# Reshaping a minibinder against a Runella LytTR-type protein

The target, an HTH LytTR-type domain-containing protein from Runella: MNALTYPPSPLLVKTPPQRKASIPKLTLPYMNRFVSIPINQILYIQSDVNYSNIYLKDGRRFLVAKTLKEYNQELKTYPFARIHKSFLVNLDSITSCDFPEYEVHLQNGLCLPIARRKRKVFQQVYHFFQRAHRIAS

The starting minibinder, 64 residues long: QPESEHRRELERVEKEFDEAVRKLRRKKKRGGRLNSKEIEEIKNFMGRYFQKLWEILEAIEEAQ

The predicted pose of the binder on its target:
Amino acid sequence: MNALTYPPSPLLVKTPPQRKASIPKLTLPYMNRFVSIPINQILYIQSDVNYSNIYLKDGRRFLVAKTLKEYNQELKTYPFARIHKSFLVNLDSITSCDFPEYEVHLQNGLCLPIARRKRKVFQQVYHFFQRAHRIAS
Amino acid sequence: QPESEHRRELERVEKEFDEAVRKLRRKKKRGGRLNSKEIEEIKNFMGRYFQKLWEILEAIEEAQ
């Protein structure tokens, strides 16, 4: 069992039942409670030794005692890419890619490097992501 | 799993993905519109295939 084995805070768990399609959420073990965030609000996740920093599109940051490897596994059904040993990036947050310089540019203006071993794989996967995204826009 | 098996799996997944994208492109070019439900279905399809493509491609790179 993951973080769901801990009793969550009453406010995070006792929300009323939703009648519309639920937005997929990630539950974080944070400071002896649980915080639930919509996955589409995650900008990227950065490794910090034995911790991870989860950066949201609205500027919030959560430092959590979970590794980037663990988050990569937990988010495996969503379009996140481990482009670097230090970075797990939400493809939805990328505004452009600089392939001559091997960087991704995020919607908040940040530029993150693509590790050499990931460049070929990322370029191929990002191409497929862009094609479907273009059709959906 | 052996590299040749990964490459065959990759070819199948890419073929399925390309066919789905091609069908959607034809619909859009013929003046068809995608409603918000169809757009969400495409995004869900992409999410399911993205990680599979990523894992297969990484396995191929690591087998070299």
């Amino acid at each position: 069992m993951n973080a769901l084995t801990y009793p969550p805070s009453p406010l995070l768990v006792k929300t009323p039942p939703q009648r519309k399609a639920s937005i997929p959420k990630l539950t974080l073990p944070y400071m002896n409670r649980f915080v639930s965030i919509p996955i589409n609000q995650i900008l990227y996740i950065q490794s910090d030794v034995n911790y991870s920093n989860i950066y949201l599109k609205d500027g919030r940051r959560f430092l959590v005692a979970k590794t980037l490897k663990e988050y990569n596994q937990e988010l495996k059904t969503y379009p996140f890419a481990r482009i670097h040993k230090s970075f797990l990036v939400n493809l939805d947050s990328i505004t452009s890619c600089d392939f001559p310089e091997y960087e991704v540019h995020l919607q908040n203006g940040l530029c993150l490097p693509i590790a050499r071993r990931k460049r070929k794989v990322f370029q191929q996967v990002y191409h497929f992501f862009q094609r479907a995204h273009r059709i959906a826009s | 799993q052996p590299e040749s098996e990964h490459r065959r799996e990759l070819e199948r997944v890419e073929k399925e993905f390309d066919e789905a994208v091609r069908k959607l492109r034809r619909k859009k070019k013929r003046g068809g519109r995608l409603n918000s439900k169809e757009i969400e279905e495409i995004k869900n399809f992409m999410g399911r295939y993205f990680q599979k493509l990523w894992e297969i491609l990484e396995a191929i790179e690591e087998a070299q």

The site centers on a target helix bearing hydrophobic Val121, Val125, Phe128, Phe129, Ala132 and Ile135, edged by lysines and arginines. Beside it lie a loop and strand running from Lys76 to Ile83. The binder covers this surface with two helices.

Structures and outcomes here are computed rather than measured, so read every effect on binding as a prediction. Each trial mutates the best binder so far, called the parent. Mutated residues are always the binder's, and the residues they touch are the target's.

## Trial 1

Lysine goes in place of Glu14, tyrosine in place of Val21 and asparagine in place of Gln51. The originals touch target Phe128, Ile135 and Lys76, respectively.

Predicted binding is about the same, and the parent stays. Tyr21 also reaches Arg131, and Asn51 hydrogen-bonds to the backbone of Lys76 and Tyr78, but these added contacts bring no net benefit.

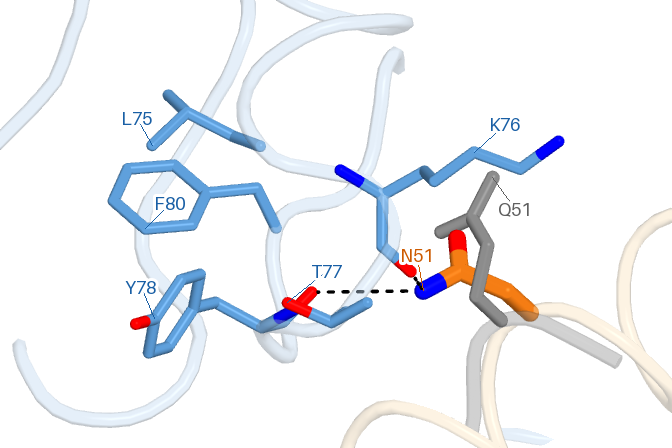
Asparagine (orange) in place of Gln51 (gray), near target Lys76 and Tyr78 (blue). Only one of the repeated predictions is pictured each time, with dashes for its possible hydrogen bonds; only those that persist from model to model count as bonds in the text.

## Trial 2

This trial puts valine in place of Ile39, lysine in place of Leu53 and methionine in place of Leu57. Ile39 rests on target Ala136, Leu53 on Phe128, and Leu57 on Val121 and Gln124.

The parent remains, as predicted binding hardly moves. Lys53 still meets Phe128 and Met57 adds Val125. Val39 loses Ala136, but binder Ile42 takes over that contact, perhaps compensating.

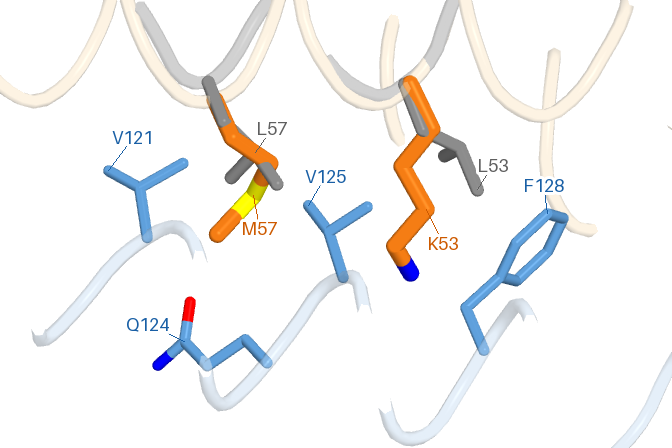
Methionine in place of Leu57 and lysine in place of Leu53, with target Val121, Val125 and Phe128.

## Trial 3

The mutations are arginine in place of Lys23, serine in place of Asn44 and methionine in place of Leu53. Only Leu53 has a steady partner, target Phe128.

Predicted binding is stronger, and all three carry forward. Arg23 stays free, Ser44 grazes Thr77 and Tyr78, and Met53 keeps Phe128. Flexible methionine may fit that ring better, though its effect is not isolated.

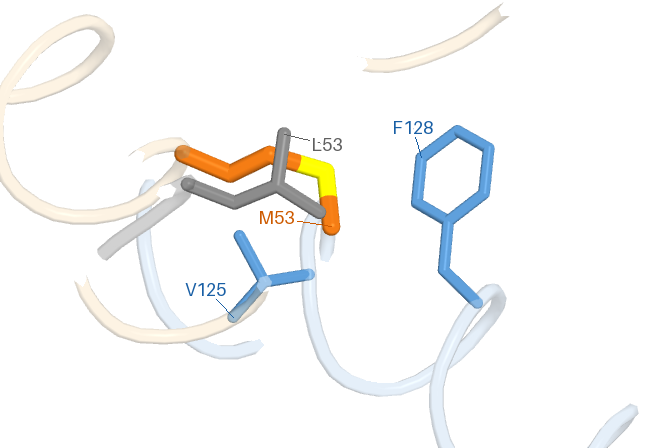
Methionine in place of Leu53, beside target Val125 and Phe128.

## Trial 4

Histidine comes in place of Arg25, and serine in place of both Gly47 and Glu61. Arg25 touches target Ile135 near like-charged Arg134, Gly47 skims the Lys76–Pro79 loop, and Glu61 forms a salt bridge with Lys120.

The variant is dropped for weaker predicted binding. Ser47 hydrogen-bonds to the Thr77 backbone and meets Tyr78, but His25 leaves Ile135 and the salt bridge disappears. Those losses may outweigh the gains.

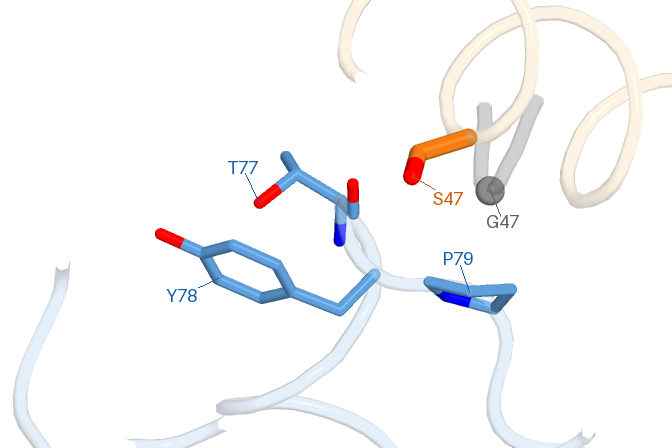
Serine in place of Gly47, by target Thr77, Tyr78 and Pro79.

## Trial 5

Here glutamine stands in place of Glu38, which has no steady contact, and histidine in place of Gln51, which touches target Lys76 and hydrogen-bonds to the Phe80 backbone.

With predicted binding essentially level, the parent holds. His51 adds backbone hydrogen bonds to Lys76 and Tyr78, which may merely replace bonds to water.

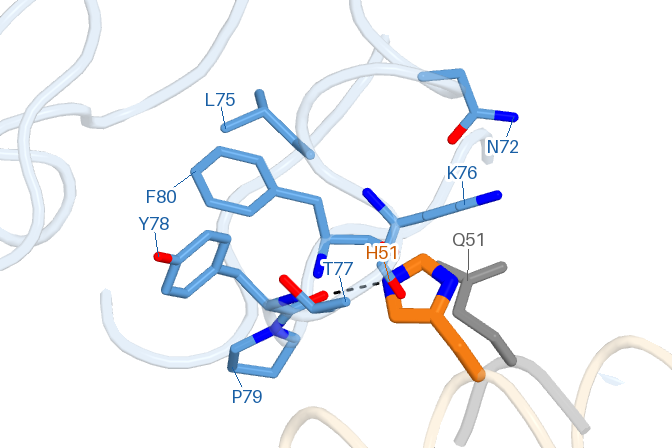
Histidine in place of Gln51, with target Lys76, Tyr78 and Phe80.

## Trial 6

The binder takes leucine in place of Phe17, tyrosine in place of Ser44 and phenylalanine in place of Met53. Phe17 lies against target Phe128 and Ala132, Met53 shares Phe128, and Ser44 brushes Thr77 and Tyr78.

Predicted binding is far weaker, and the mutations are discarded. No reliable pose emerges, so disrupted packing around Phe128 is only a guess.

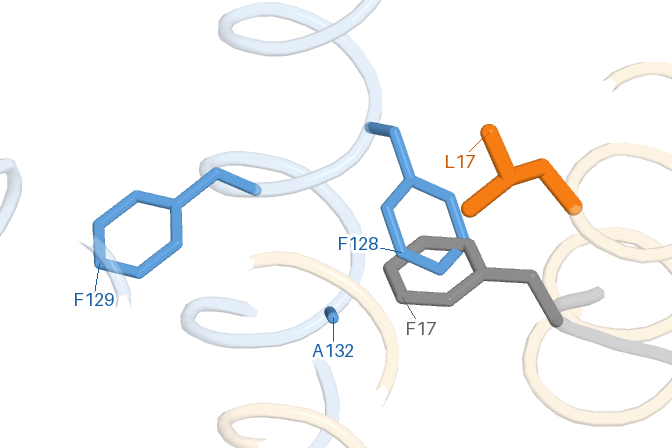
Leucine in place of Phe17, near target Phe128, Phe129 and Ala132.

## Trial 7

Asparagine goes in place of Lys43, tryptophan in place of Gly47 and valine in place of Met53. Lys43 pairs with target Asp92, Gly47 skims the Lys76–Pro79 loop, and Met53 contacts Phe128.

The parent stays, since predicted binding is much weaker. The variant cannot be placed with confidence. Tryptophan may be too bulky beside the loop, although either other mutation could contribute.

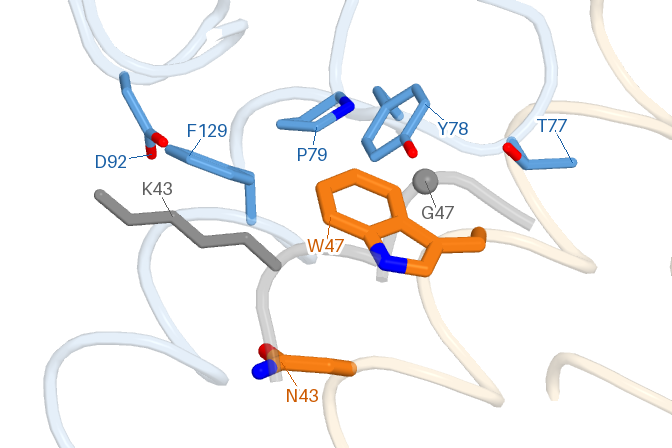
Tryptophan in place of Gly47 and asparagine in place of Lys43, with target Tyr78, Pro79 and Asp92.

## Trial 8

This variant has serine in place of Asp18, isoleucine in place of Lys28 and methionine in place of Leu57. Asp18 pairs with target Arg131, Lys28 hydrogen-bonds to the Ser137 backbone, and Leu57 touches Val121 and Gln124.

Weaker predicted binding rules it out. The binder shifts, with Ile28 on Ile135 and Met57 on Val121 alone. The salt bridges to target Arg131 and Lys120 both vanish, a plausible cause.

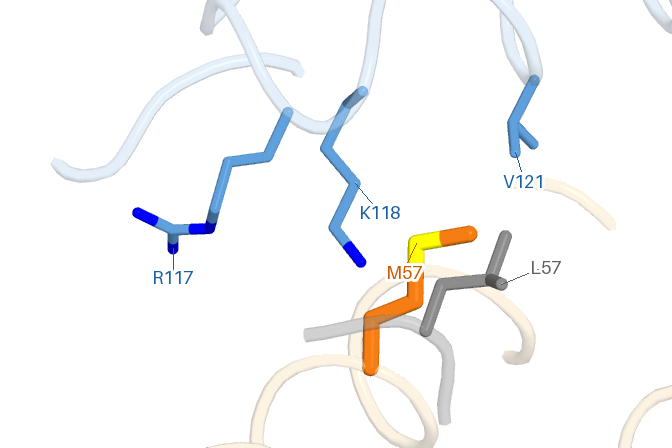
Methionine in place of Leu57 near target Val121, with the parent overlaid on the new pose.

## Trial 9

Next come isoleucine in place of Val21, arginine in place of Lys43 and phenylalanine in place of Trp54. Val21 touches target Ile135, Lys43 pairs with Asp92, and Trp54 spans Ala81, Arg82, Val121, Phe122 and Val125.

Predicted binding weakens, and none is kept. Ile21 adds Ala132 and Arg43 preserves the salt bridge, but Phe54 reaches only the two valines. The smaller ring probably underfills the space between helix and strand.

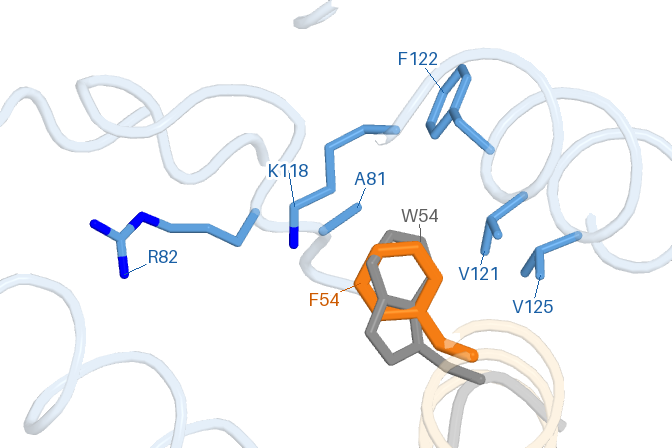
Phenylalanine in place of Trp54, among target Ala81, Arg82, Val121, Phe122 and Val125.

## Trial 10

Lysine appears in place of Arg25, which touches target Ile135 near Arg134, and aspartate in place of Leu34, a loop residue without a steady partner.

Little changes in predicted binding, so the parent continues. Lys25 keeps Ile135 without crowding Arg134, and Asp34 stays free, suggesting that the repulsion costs little.

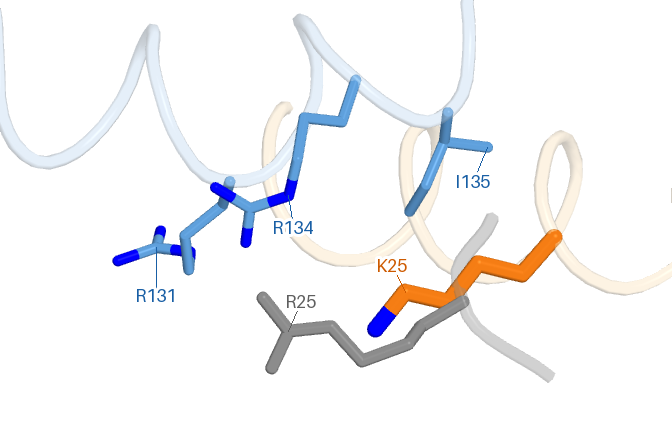
Lysine in place of Arg25, beside target Arg134 and Ile135.

## Trial 11

The trial sets isoleucine in place of Leu34, valine in place of Ser44 and proline in place of Gln64. Leu34 is free, Ser44 grazes target Thr77 and Tyr78, and Gln64 grazes Lys120.

Predicted binding comes out weaker, and the parent stands. Val44 brushes only Thr77, Pro64 loses contact, and binder Glu58 leaves target Val121. These small changes offer no clear explanation.

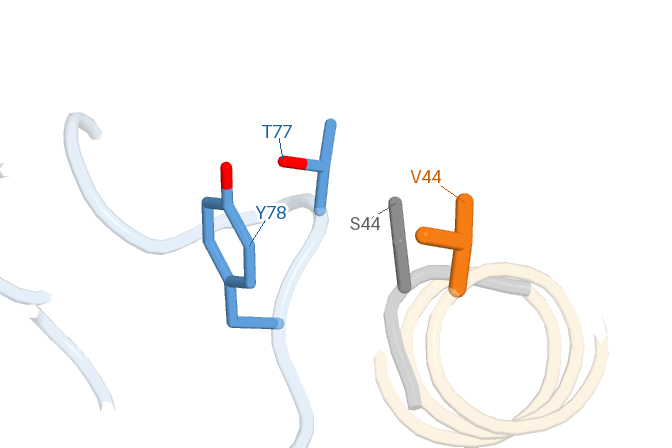
Valine in place of Ser44, near target Thr77 and Tyr78.

## Trial 12

Tyrosine goes in place of both Arg25 and Arg48, and leucine in place of Phe50. The arginines touch target Ile135 and Thr77, respectively, while Phe50 contacts Ala81, Leu91 and Val125.

Stronger predicted binding makes this the parent. In a shifted pose, Leu50 meets Val125, Phe128 and Phe129, Tyr25 keeps Ile135, and Tyr48 brushes Lys76 and Thr77. Leucine may settle better against the target helix, and shedding two positive charges may suit this basic site.

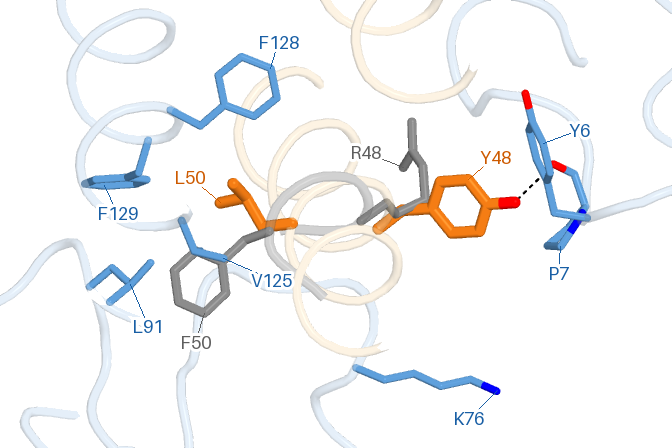
Leucine in place of Phe50 and tyrosine in place of Arg48, with target Lys76, Val125, Phe128 and Phe129.

## Trial 13

The mutations are phenylalanine in place of Glu14, asparagine in place of Phe17 and isoleucine in place of Leu24. Glu14 touches target Phe128, Phe17 covers Phe128 and Ala132, and Leu24 has no steady partner.

Predicted binding is far weaker, and the variant is set aside. No pose is trustworthy, but as in trial 6, losing the Phe17 ring is a reasonable suspect.

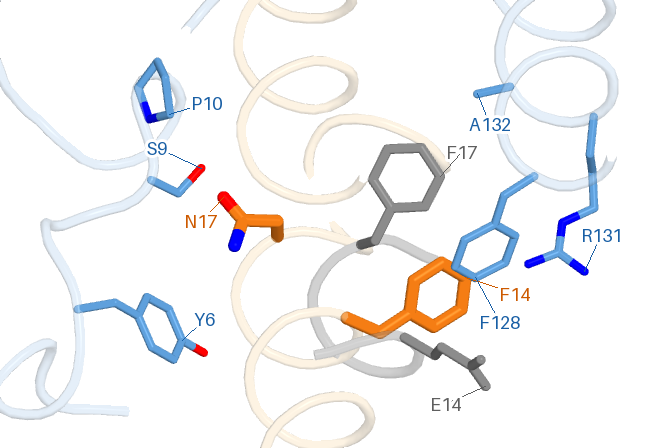
Asparagine in place of Phe17 and phenylalanine in place of Glu14, overlaid on the parent's pose near target Phe128 and Ala132.

## Trial 14

Tryptophan stands in place of Arg23, asparagine in place of Glu40 and lysine in place of Glu61. Arg23 is free, binder Glu40 grazes target Asn40, and Glu61 pairs with Lys120.

The parent is retained, as predicted binding is weaker. The binder shifts, with Trp23 on target Tyr6, Ser9 and Pro10 and the new asparagine on Pro24. Lys61 hydrogen-bonds to the Arg117 backbone, but trading a salt bridge for that like-charged neighbor may outweigh these gains.

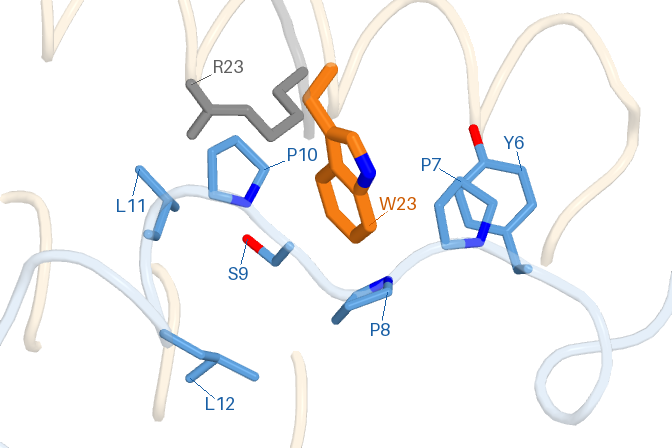
Tryptophan in place of Arg23, by target Tyr6, Ser9 and Pro10.

## Trial 15

This variant carries asparagine in place of Ile42, leucine in place of Lys52 and phenylalanine in place of Glu58. Ile42 brushes target Ala136, Lys52 is free, and Glu58 pairs with Lys118 while touching Val121.

Predicted binding is weaker, so nothing carries forward. The pose moves, Asn42 and Leu52 lack steady contacts, and Phe58 only skims Arg117, Lys118 and Val121. The lost salt bridge probably contributes.

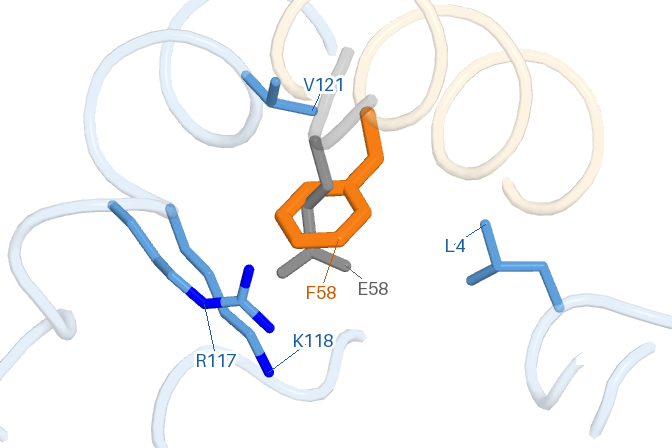
Phenylalanine in place of Glu58, near target Arg117, Lys118 and Val121.

## Trial 16

Phenylalanine returns in place of Leu50, with valine in place of Leu57. Leu50 contacts target Val125, Phe128 and Phe129, and Leu57 contacts Val121 and Gln124.

Much weaker predicted binding leaves the parent standing. Phe50 exchanges the two aromatic partners for Pro79, Ala81 and Leu91, while Val57 adds Val125. This fits a preference for leucine at 50, though valine, a poorer helix former, may share the blame.

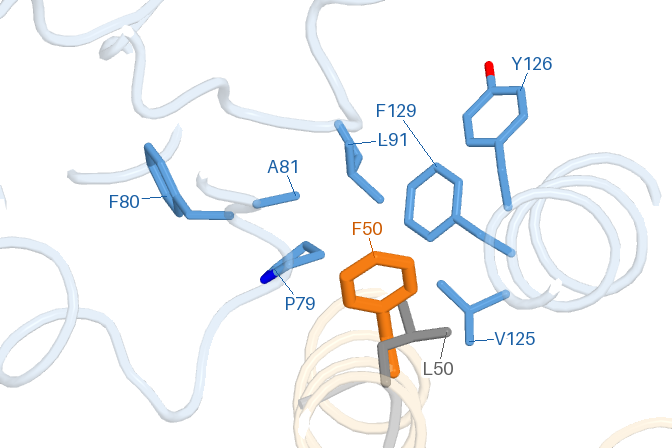
Phenylalanine in place of Leu50, among target Pro79, Ala81, Leu91 and Val125.

## Trial 17

Arginine goes in place of Ile39, now without a steady contact, and alanine in place of Gly47, which skims the target's Lys76–Pro79 loop.

Predicted binding is far stronger, and both mutations are kept. Arg39 lies against Ala136, and Ala47 against Tyr78 and Pro79. The binder shifts, gaining contacts along target Arg134–Ala136 while losing others, including the Asp92 salt bridge. Alanine may fill a small gap and steady its own helix, but the two effects cannot be separated.

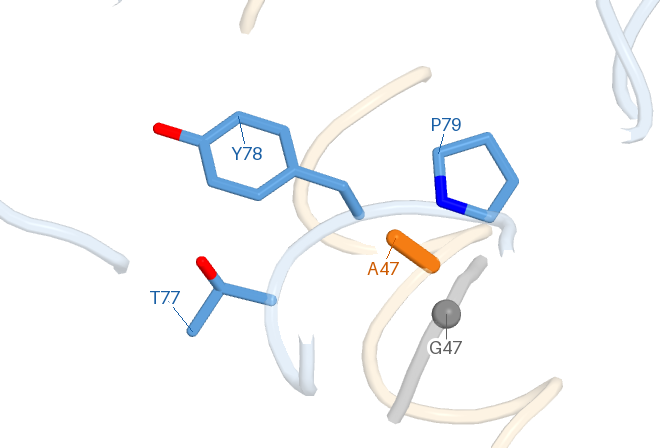
Alanine in place of Gly47, beside target Thr77, Tyr78 and Pro79.

## The resulting design

The best design combines the mutations of trials 3, 12 and 17, and its predicted binding is far stronger than at the start, with a confidently modeled interface.

Its sequence: QPESEHRRELERVEKEFDEAVRRLYRKKKRGGRLNSKEREEIKSFMAYYLQKMWEILEAIEEAQ

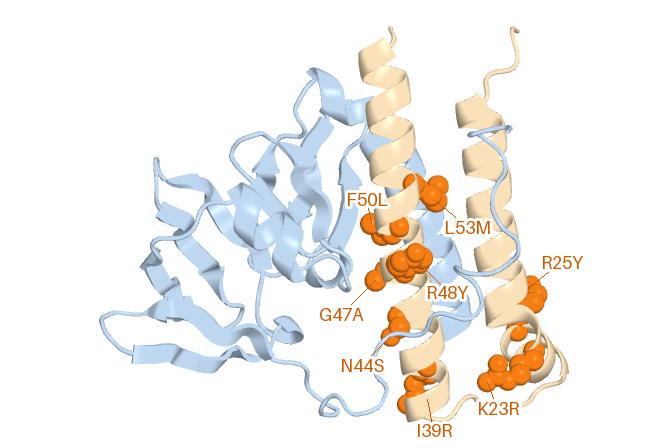
The final complex, with the target pale blue, the binder pale orange and mutated side chains as orange spheres.

## What this target wants

The predictions favor a hydrophobic center on the binder: aromatic Phe17 and flexible Met53 against target Phe128, medium-sized Leu50 and Leu57 along the same helix, and large Trp54 reaching across to the strand. Small Ala47 suits the target loop, while Tyr25 and Arg39 cover target Ile135 and Ala136.

At the rim, they favor acidic binder residues at 18, 58 and possibly 61, facing target Arg131, Lys118 and Lys120. Binder position 51 accepts several side chains that hydrogen-bond to backbone.

Because mutations come in groups, these preferences are inferences. They argue against replacing binder Phe17, shrinking Trp54, putting bulk at 47 or giving up the rim's acidic residues for extra peripheral contacts.